User: A methionine sits on a strand of my target, a MoaD/ThiS family protein from Bacillota, and a 93-residue minibinder meets it through both backbone and side chain.

The target sequence is: MQVINTGNVPDKKLITVVLRSHINPSPNLEGFSIGKKMQVKLPYDMCLDEFLKTFFHENLNEIGLIAINGRMVNSRRTLSEGDFIDIFSRIAGG

The starting binder is: DRTITIFAKVNADALLAGGREAVTFESDDPNPPEALLDAIAAELVEMVRSDDPRDEFYVDAGDRRYEVFAFWSEDNDRDFGVHVRLVGEDAAQ

This is the structural model for those sequences.
Amino acid sequence: MQVINTGNVPDKKLITVVLRSHINPSPNLEGFSIGKKMQVKLPYDMCLDEFLKTFFHENLNEIGLIAINGRMVNSRRTLSEGDFIDIFSRIAGG
Amino acid sequence: DRTITIFAKVNADALLAGGREAVTFESDDPNPPEALLDAIAAELVEMVRSDDPRDEFYVDAGDRRYEVFAFWSEDNDRDFGVHVRLVGEDAAQ
């Protein structure tokens, strides 16, 4: 019986990003607060669109502006170690 | 307790050529104060003209103060996003 080895998956390849969001994540993140910075560990080479679908999928329509390191970005951006992700609401409550 | 949020995506050259009318502001208030929109556009024009970009500043309209976030696109140095919120002032009933 030959064991099939799927190759070297770098299961320890994580990056750490800083998230500040003015929109609640979905599902909830432990330790998250609106407008407060928190660190999030992500798989290496995760794209922004994957990040949004993972952490904000039911609230995607609330997103108005996404900045990474002080620059407006699009969803195709690959995330890197130390990126500061800032998410602003399109519509505020009130 | 009522707040207003204003959002826009802006091209700098269009803003300089057409002023406020070149900007499509989205708002959770269907009738945002005209003076507020004028003040926002004026500060954005000044930001673009000064070639001294700021990512956060304040505008005053009436007796209220608003915080403006302006983020330049990483893909295009002539596009930027704008988000505006009412700052801590009790402007609601």

How do they fit together?

Reply: The structures and binding effects here are all computed, so they are plausible estimates rather than measurements. That methionine is target M72, whose backbone hydrogen-bonds to binder W72 and E74. Binder F71 rests against target L65, A67, G70, M72 and F88, while binder F69 and H83 also touch F88. Binder E74 and E26 form salt bridges with target R77 and R90, respectively. Each substitution is made in the binder, on the best design so far, which we call the template.

User: I claim that W72R makes a better binder than the starting design. Do you agree?

Reply: I agree, it is predicted to bind better. On the binder's fourth strand, the arginine keeps the backbone bond to target M72 and adds contact with target R71. Binder T3 gains hydrogen bonds to the backbone of target R90 and A92, though binder D75 loses its bond to target N74. A flexible side chain may fit this edge better than a bulky ring. W72R enters the template.

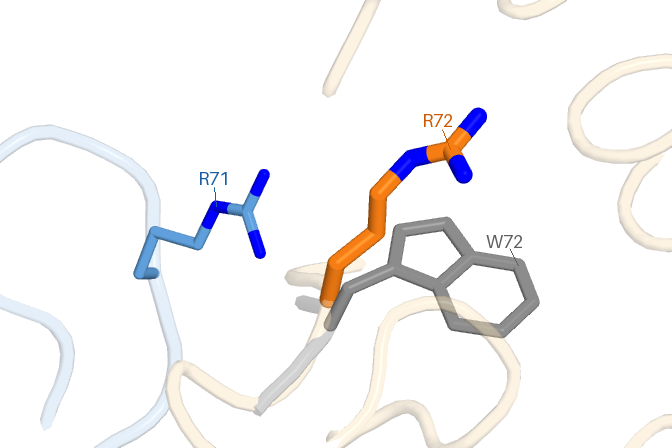
W72R is shown beside target R71, with the old side chain gray, the new one orange and target residues blue. The close-ups each come from a single predicted structure, whose polar contacts are dashed; the text follows the consensus of the predictions, so the two can differ.

User: Is binding worse or better with D1K/F71L?

Reply: Worse, by prediction. Binder D1, at the chain's tip, only grazes target A92, and lysine finds no steady partner. On the fourth strand, F71 touches six target residues, whereas leucine keeps only F88. The binder shifts and loses the T3 hydrogen bonds. Leucine probably covers this broad patch less well, although the two substitutions cannot be separated. The template stays.

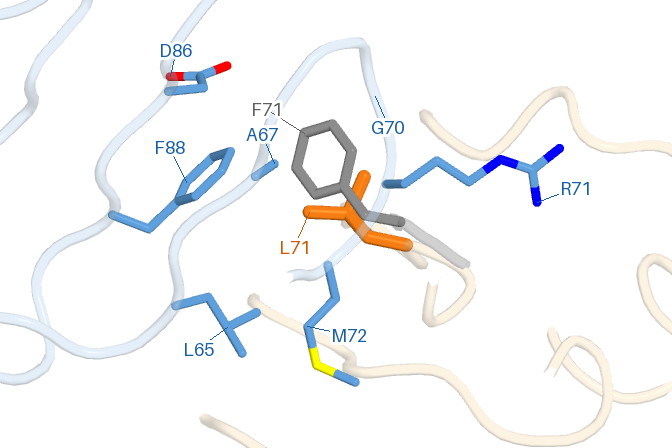
F71L is shown with target L65, A67, G70, M72 and F88.

User: What is the expected outcome of E74W?

Reply: Probably much weaker binding. In the loop after the fourth strand, tryptophan keeps the backbone bond to target M72 and lies against target R71 and R77. However, the salt bridge to R77 and the contact with target V73 disappear, as do binder T3's bonds to target A92. A neutral ring seems a poor replacement for a carboxylate between two arginines, so E74 remains.

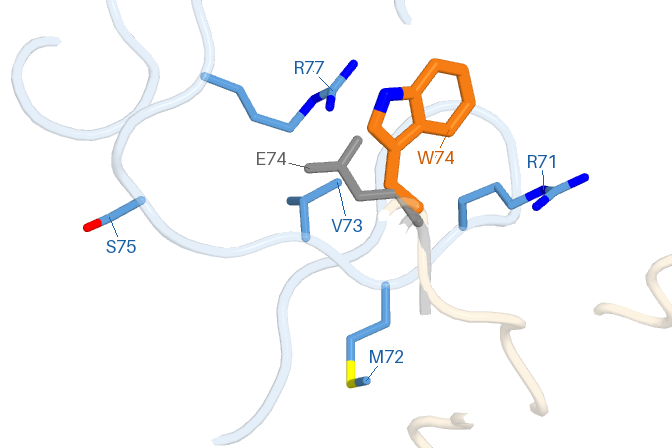
E74W is shown with target R71, M72, V73 and R77.

User: Hypothetically, would F71L/E74M make the binder worse or better?

Reply: Worse, in the model. Binder L71 reaches only target G70 and F88. Methionine at binder position 74 preserves the backbone bond and lies along target R71, V73 and R77, but it cannot form a salt bridge. Either the reduced packing or the missing charge could contribute, and neither substitution is kept.

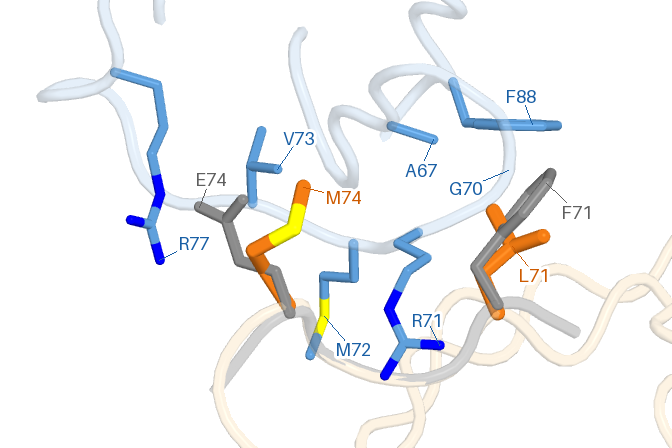
F71L/E74M is shown with target G70, M72, V73, R77 and F88.

User: In what direction, if any, would T3S/P53G move binding?

Reply: Upward, the predictions say. On the binder's first strand, serine gives up threonine's hydrogen bonds to target R90 and A92 and only skims S89, R90 and I91. Glycine replaces a loop proline that has no steady contact, and brushes target G70 and R71. Binder D75 regains its bond to target N74, but several other contacts go, so the contacts do not readily explain the gain. Both substitutions join the template.

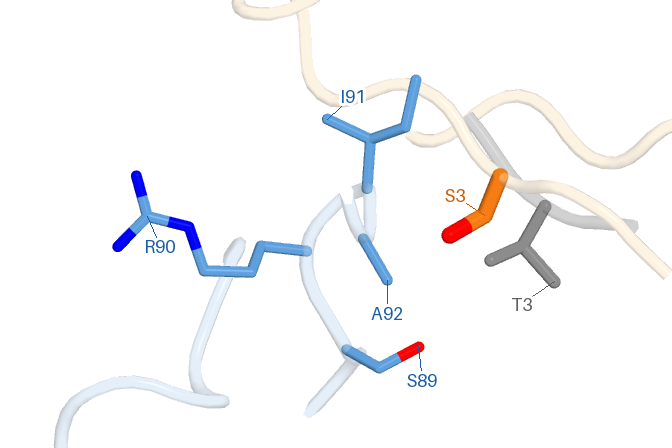
T3S is shown with target S89, R90, I91 and A92.

User: With E43R/E56R, would the binder hold the target more firmly?

Reply: No, it is expected to hold about as firmly as before. Binder position 43 is on the second helix and 56 on the third strand, and neither has a steady target contact before or after. That probably explains why two charge reversals matter so little. The template is unchanged.

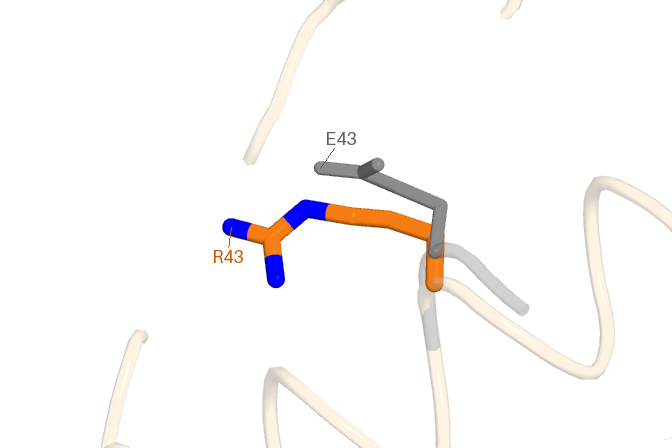
E43R is shown, with no target residue near enough to draw.

User: My claim is that S73V/E74Y improves on the template. Do you agree?

Reply: I disagree, as predicted binding is far worse. In the template's loop, S73 lightly touches target R71 and M72, and E74 pairs with target R77. The variant has no reliable placement on the target, so its contacts cannot be read. Losing the acid is a plausible cause, though the branched valine could also strain the loop. Both are dropped.

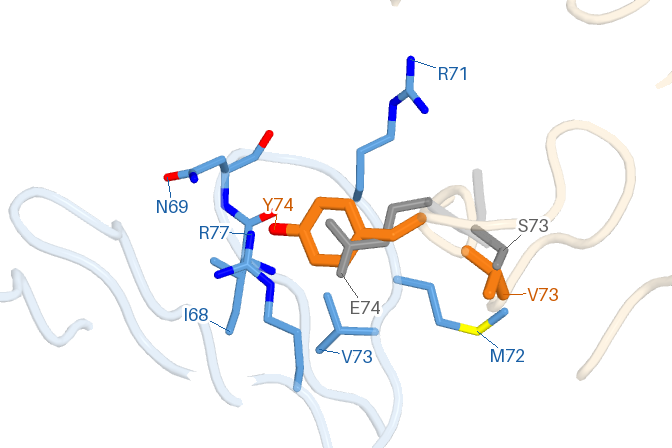
S73V/E74Y is laid onto the template's pose, near target R71, M72, V73 and R77.

User: Does E74W/G81W make binding worse or better?

Reply: Much worse, by prediction, and the binding arrangement becomes uncertain. Binder G81, on the fifth strand, lies just within reach of target L65 and M72, so tryptophan might crowd them. But E74W removes the salt bridge to target R77 and is already unfavorable alone, which leaves the share of G81W unclear. The template stands.

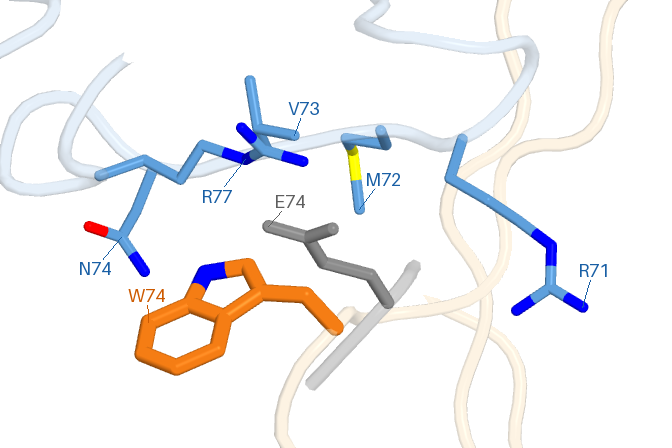
E74W is laid onto the template's pose, near target R71, V73, N74 and R77.

User: What outcome should I expect from S3T/R72Q?

Reply: Probably diminished binding. The restored binder T3 merely brushes target S89 through A92, without its earlier hydrogen bonds. Binder Q72 keeps the same backbone bond to target M72 as arginine. Such similar contacts offer little explanation for the decline, and the template retains S3 and R72.

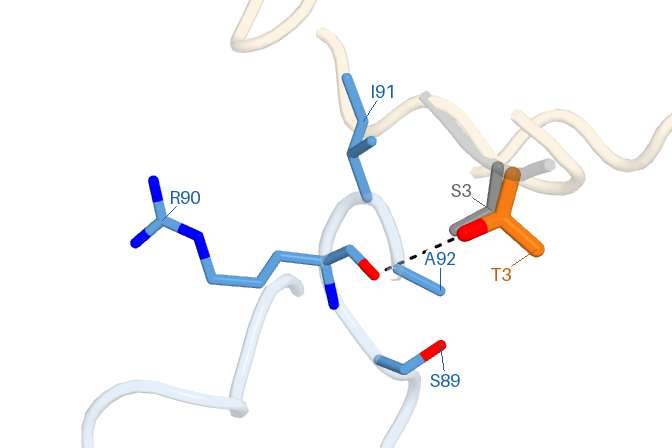
S3T is shown with target S89, R90, I91 and A92.

User: Suppose the binder carried F71M/E74D. Would it be worse or better?

Reply: Far worse, as modelled. Binder M71 touches only target F88, abandoning L65, A67, G70 and M72. The shorter binder D74 loses contact with target R71 but keeps the backbone bond and the salt bridge to target R77. That bridge is therefore not enough by itself. The missing ring is a likely contributor, though its effect is not isolated. Neither substitution carries forward.

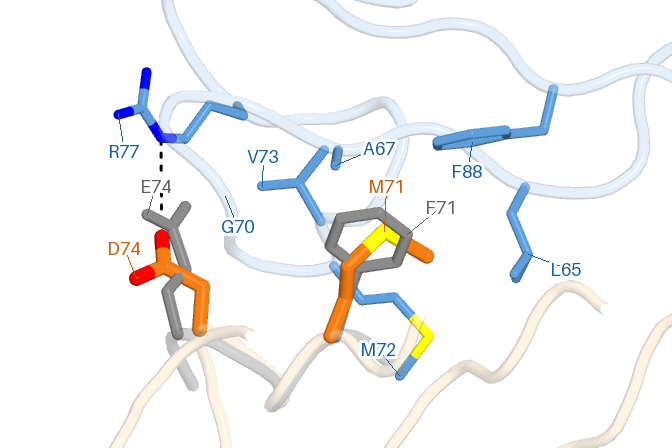
F71M/E74D is shown with target L65, A67, M72, R77 and F88.

User: Which way, if at all, would F71W/E74A shift binding?

Reply: Sharply downward in the predictions, with no dependable binding position. Tryptophan is aromatic but may be too large for the patch around target A67 and G70. Alanine also removes the charge facing target R77, so this design cannot tell us whether the larger ring alone is tolerated. The template stays.

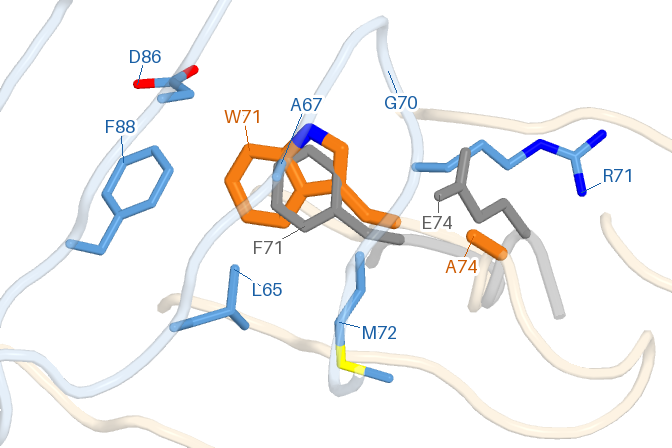
F71W/E74A is shown with target L65, A67, G70, M72 and F88.

User: Would F7A/D79L give a firmer hold on the target?

Reply: No, the computed hold is looser. Binder F7, on the first strand, rests on target M72, and D79, on the fifth, grazes the same residue. Neither replacement makes steady contact. Binder R72 picks up target R71, but this apparently does not make up for leaving the methionine less covered. F7 and D79 remain.

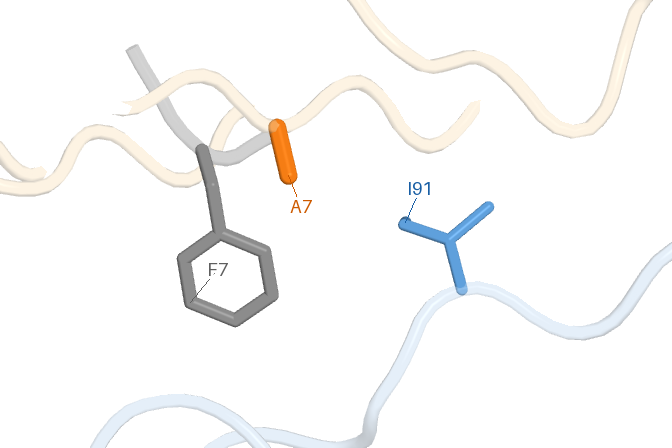
F7A is shown near target I91, with the old binder laid onto the new pose.

User: I say I4Y/P30Q binds better than the template. Do you agree?

Reply: I disagree, it is predicted to bind worse. Binder position 4, on the first strand, has no steady target contact with either side chain, while the new loop glutamine reaches target I91. Binder E56 gains a salt bridge to target R20, and binder F69 and R72 gain contacts, although E74 loses its touch on target R71. These changes do not explain the decline, and the pair is set aside.

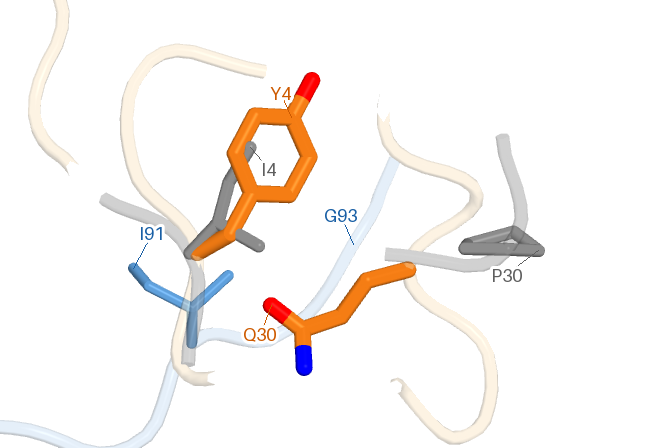
I4Y/P30Q is shown near target I91 and G93, with the old binder laid onto the new pose.

User: Is binding worse or better with A8G/G53A?

Reply: Far worse, according to the model. Binder position 8, on the first strand, has no steady contact either way, and A53 loses glycine's light touch on target G70 and R71. The binder shifts, with its F7 moving from target M72 to G64 and L65. Glycine may loosen the strand, or alanine may restrict the loop, but the two effects are not separated. The template is kept.

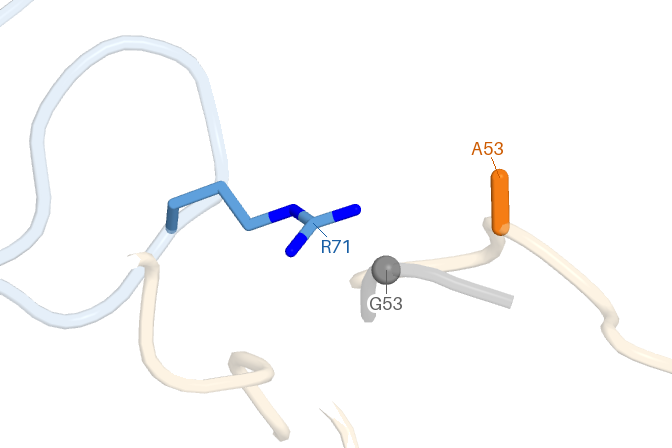
G53A is shown near target R71.

User: What is D28N/F71D expected to do?

Reply: It probably weakens binding greatly, and no trustworthy complex emerges. Binder D28 is a loop residue touching target I91, and asparagine removes its charge. F71D puts a short, charged side chain where a ring covers target L65, A67, M72 and F88. Burying that charge should be costly, which makes it the likelier cause. Neither is adopted.

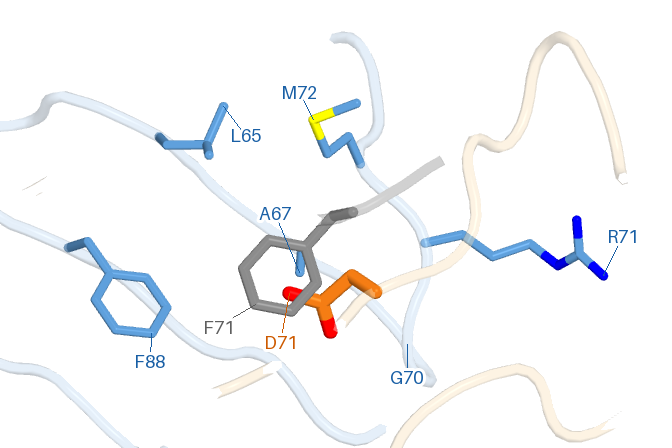
F71D is shown with target L65, A67, G70, M72 and F88.

User: Hypothetically, would S3N/E74G leave the binder worse or better?

Reply: Much worse, by prediction, with no clear placement on the target. Binder S3 has only slight contact with target S89 through I91, whereas E74 has both packing and a salt bridge to lose. Glycine removes that side chain and may loosen the backbone that bonds to target M72, though S3N could also contribute. The template holds.

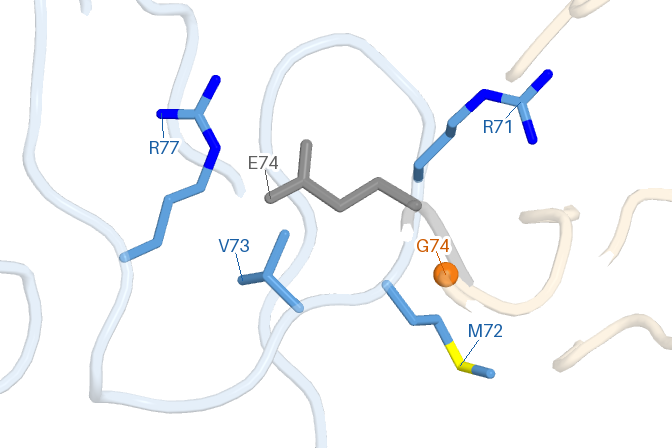
E74G is shown with target R71, M72, V73 and R77.

User: In what direction, if any, does D55A/F69L move binding?

Reply: Upward, in the predictions. Binder position 55, on the third strand, has no steady contact before or after. On the fourth strand, leucine meets target F88, which F69 no longer touches in the template. Binder D28 gains a salt bridge to target R90, and the backbone of binder R72 bonds to target R71, although this brings two positive charges close and binder E74 loses contact with R71. Leucine may fit more neatly beside F88, but the credit belongs to the pair. Both enter the template.

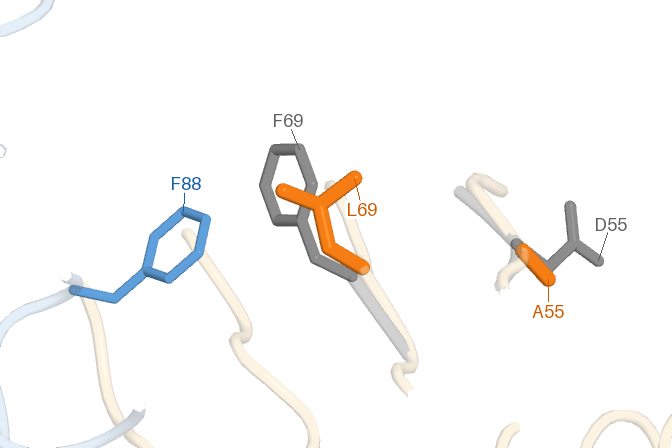
D55A/F69L is shown with target F88.

User: With E74R/D75W, would the binder grip more firmly?

Reply: No, its predicted grip is far weaker, and its position is unresolved. In the template's loop, E74 pairs with target R77 and D75 hydrogen-bonds to target N74. Arginine would face a like charge, and tryptophan replaces a small polar partner with bulk. Both plausibly hurt, and both are discarded.

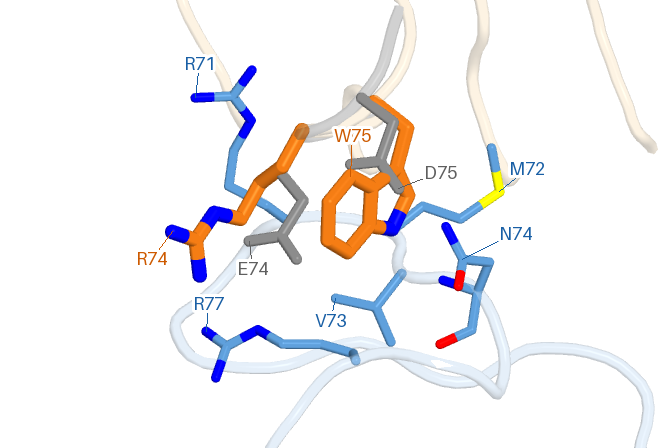
E74R/D75W is laid onto the template's pose, near target R71, V73, N74 and R77.

User: I claim that F71I/R72E is better than the template. Do you agree?

Reply: I disagree, as computed binding is far worse. Binder I71 keeps target L65, A67 and M72 but misses G70 and F88. Binder E72 retains the backbone bond to target M72 and removes the like-charge pairing with target R71, yet forms no salt bridge there. The backbone bonds from binder positions 72 and 73 to R71 also vanish. Those losses apparently outweigh any relief of repulsion, so the template stays.

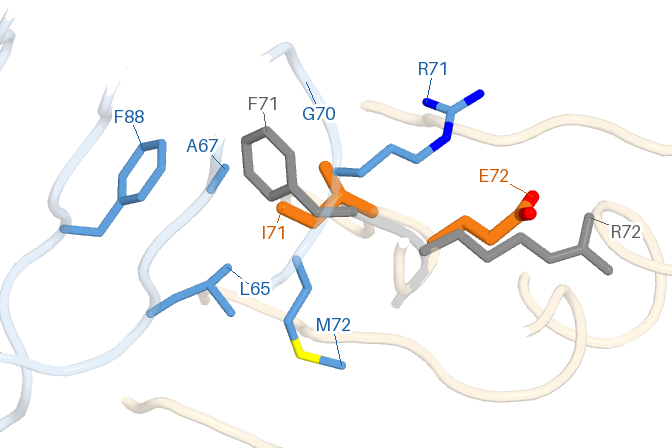
F71I/R72E is shown with target L65, A67, G70, R71, M72 and F88.

User: Which design is best overall?

Reply: The one carrying T3S/P53G/D55A/F69L/W72R. It is predicted to bind far better than the starting design, with a confidently modelled interface.

Its sequence is: DRSITIFAKVNADALLAGGREAVTFESDDPNPPEALLDAIAAELVEMVRSDDGRAEFYVDAGDRRYEVLAFRSEDNDRDFGVHVRLVGEDAAQ

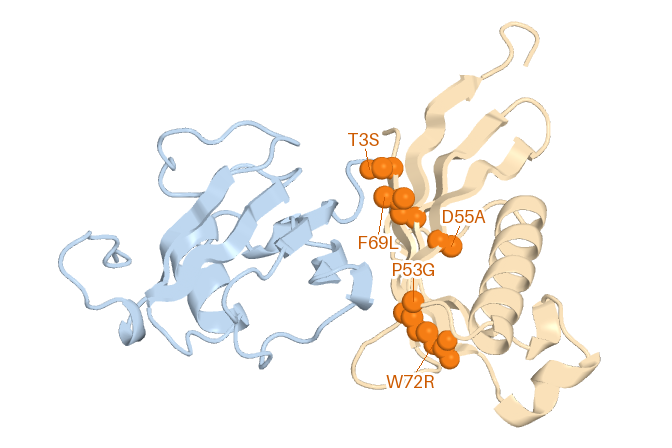
The final complex is shown with the target pale blue, the binder pale orange and the side chains that differ from the start as orange spheres.

User: So what does this target want from a binder?

Reply: The predictions favor a binder whose backbone pairs with target M72 through positions 72 and 74, with F71 spread over target L65, A67, G70, M72 and F88. Binder F7 adds hydrophobic cover on M72, and binder L69 and H83 flank F88. Around that center, they favor acidic side chains, with binder E74 facing target R77, D75 facing target N74 and D28 facing target R90. They also prefer arginine to tryptophan at binder position 72, while S3 and G53 are supported as a pair.

The clearest thing to avoid is replacing binder F71 or E74. Every design that does so is predicted to bind worse, although only E74W is tested alone. The predictions also discourage designs that uncover target M72, and they show no benefit from reversing charges away from the interface.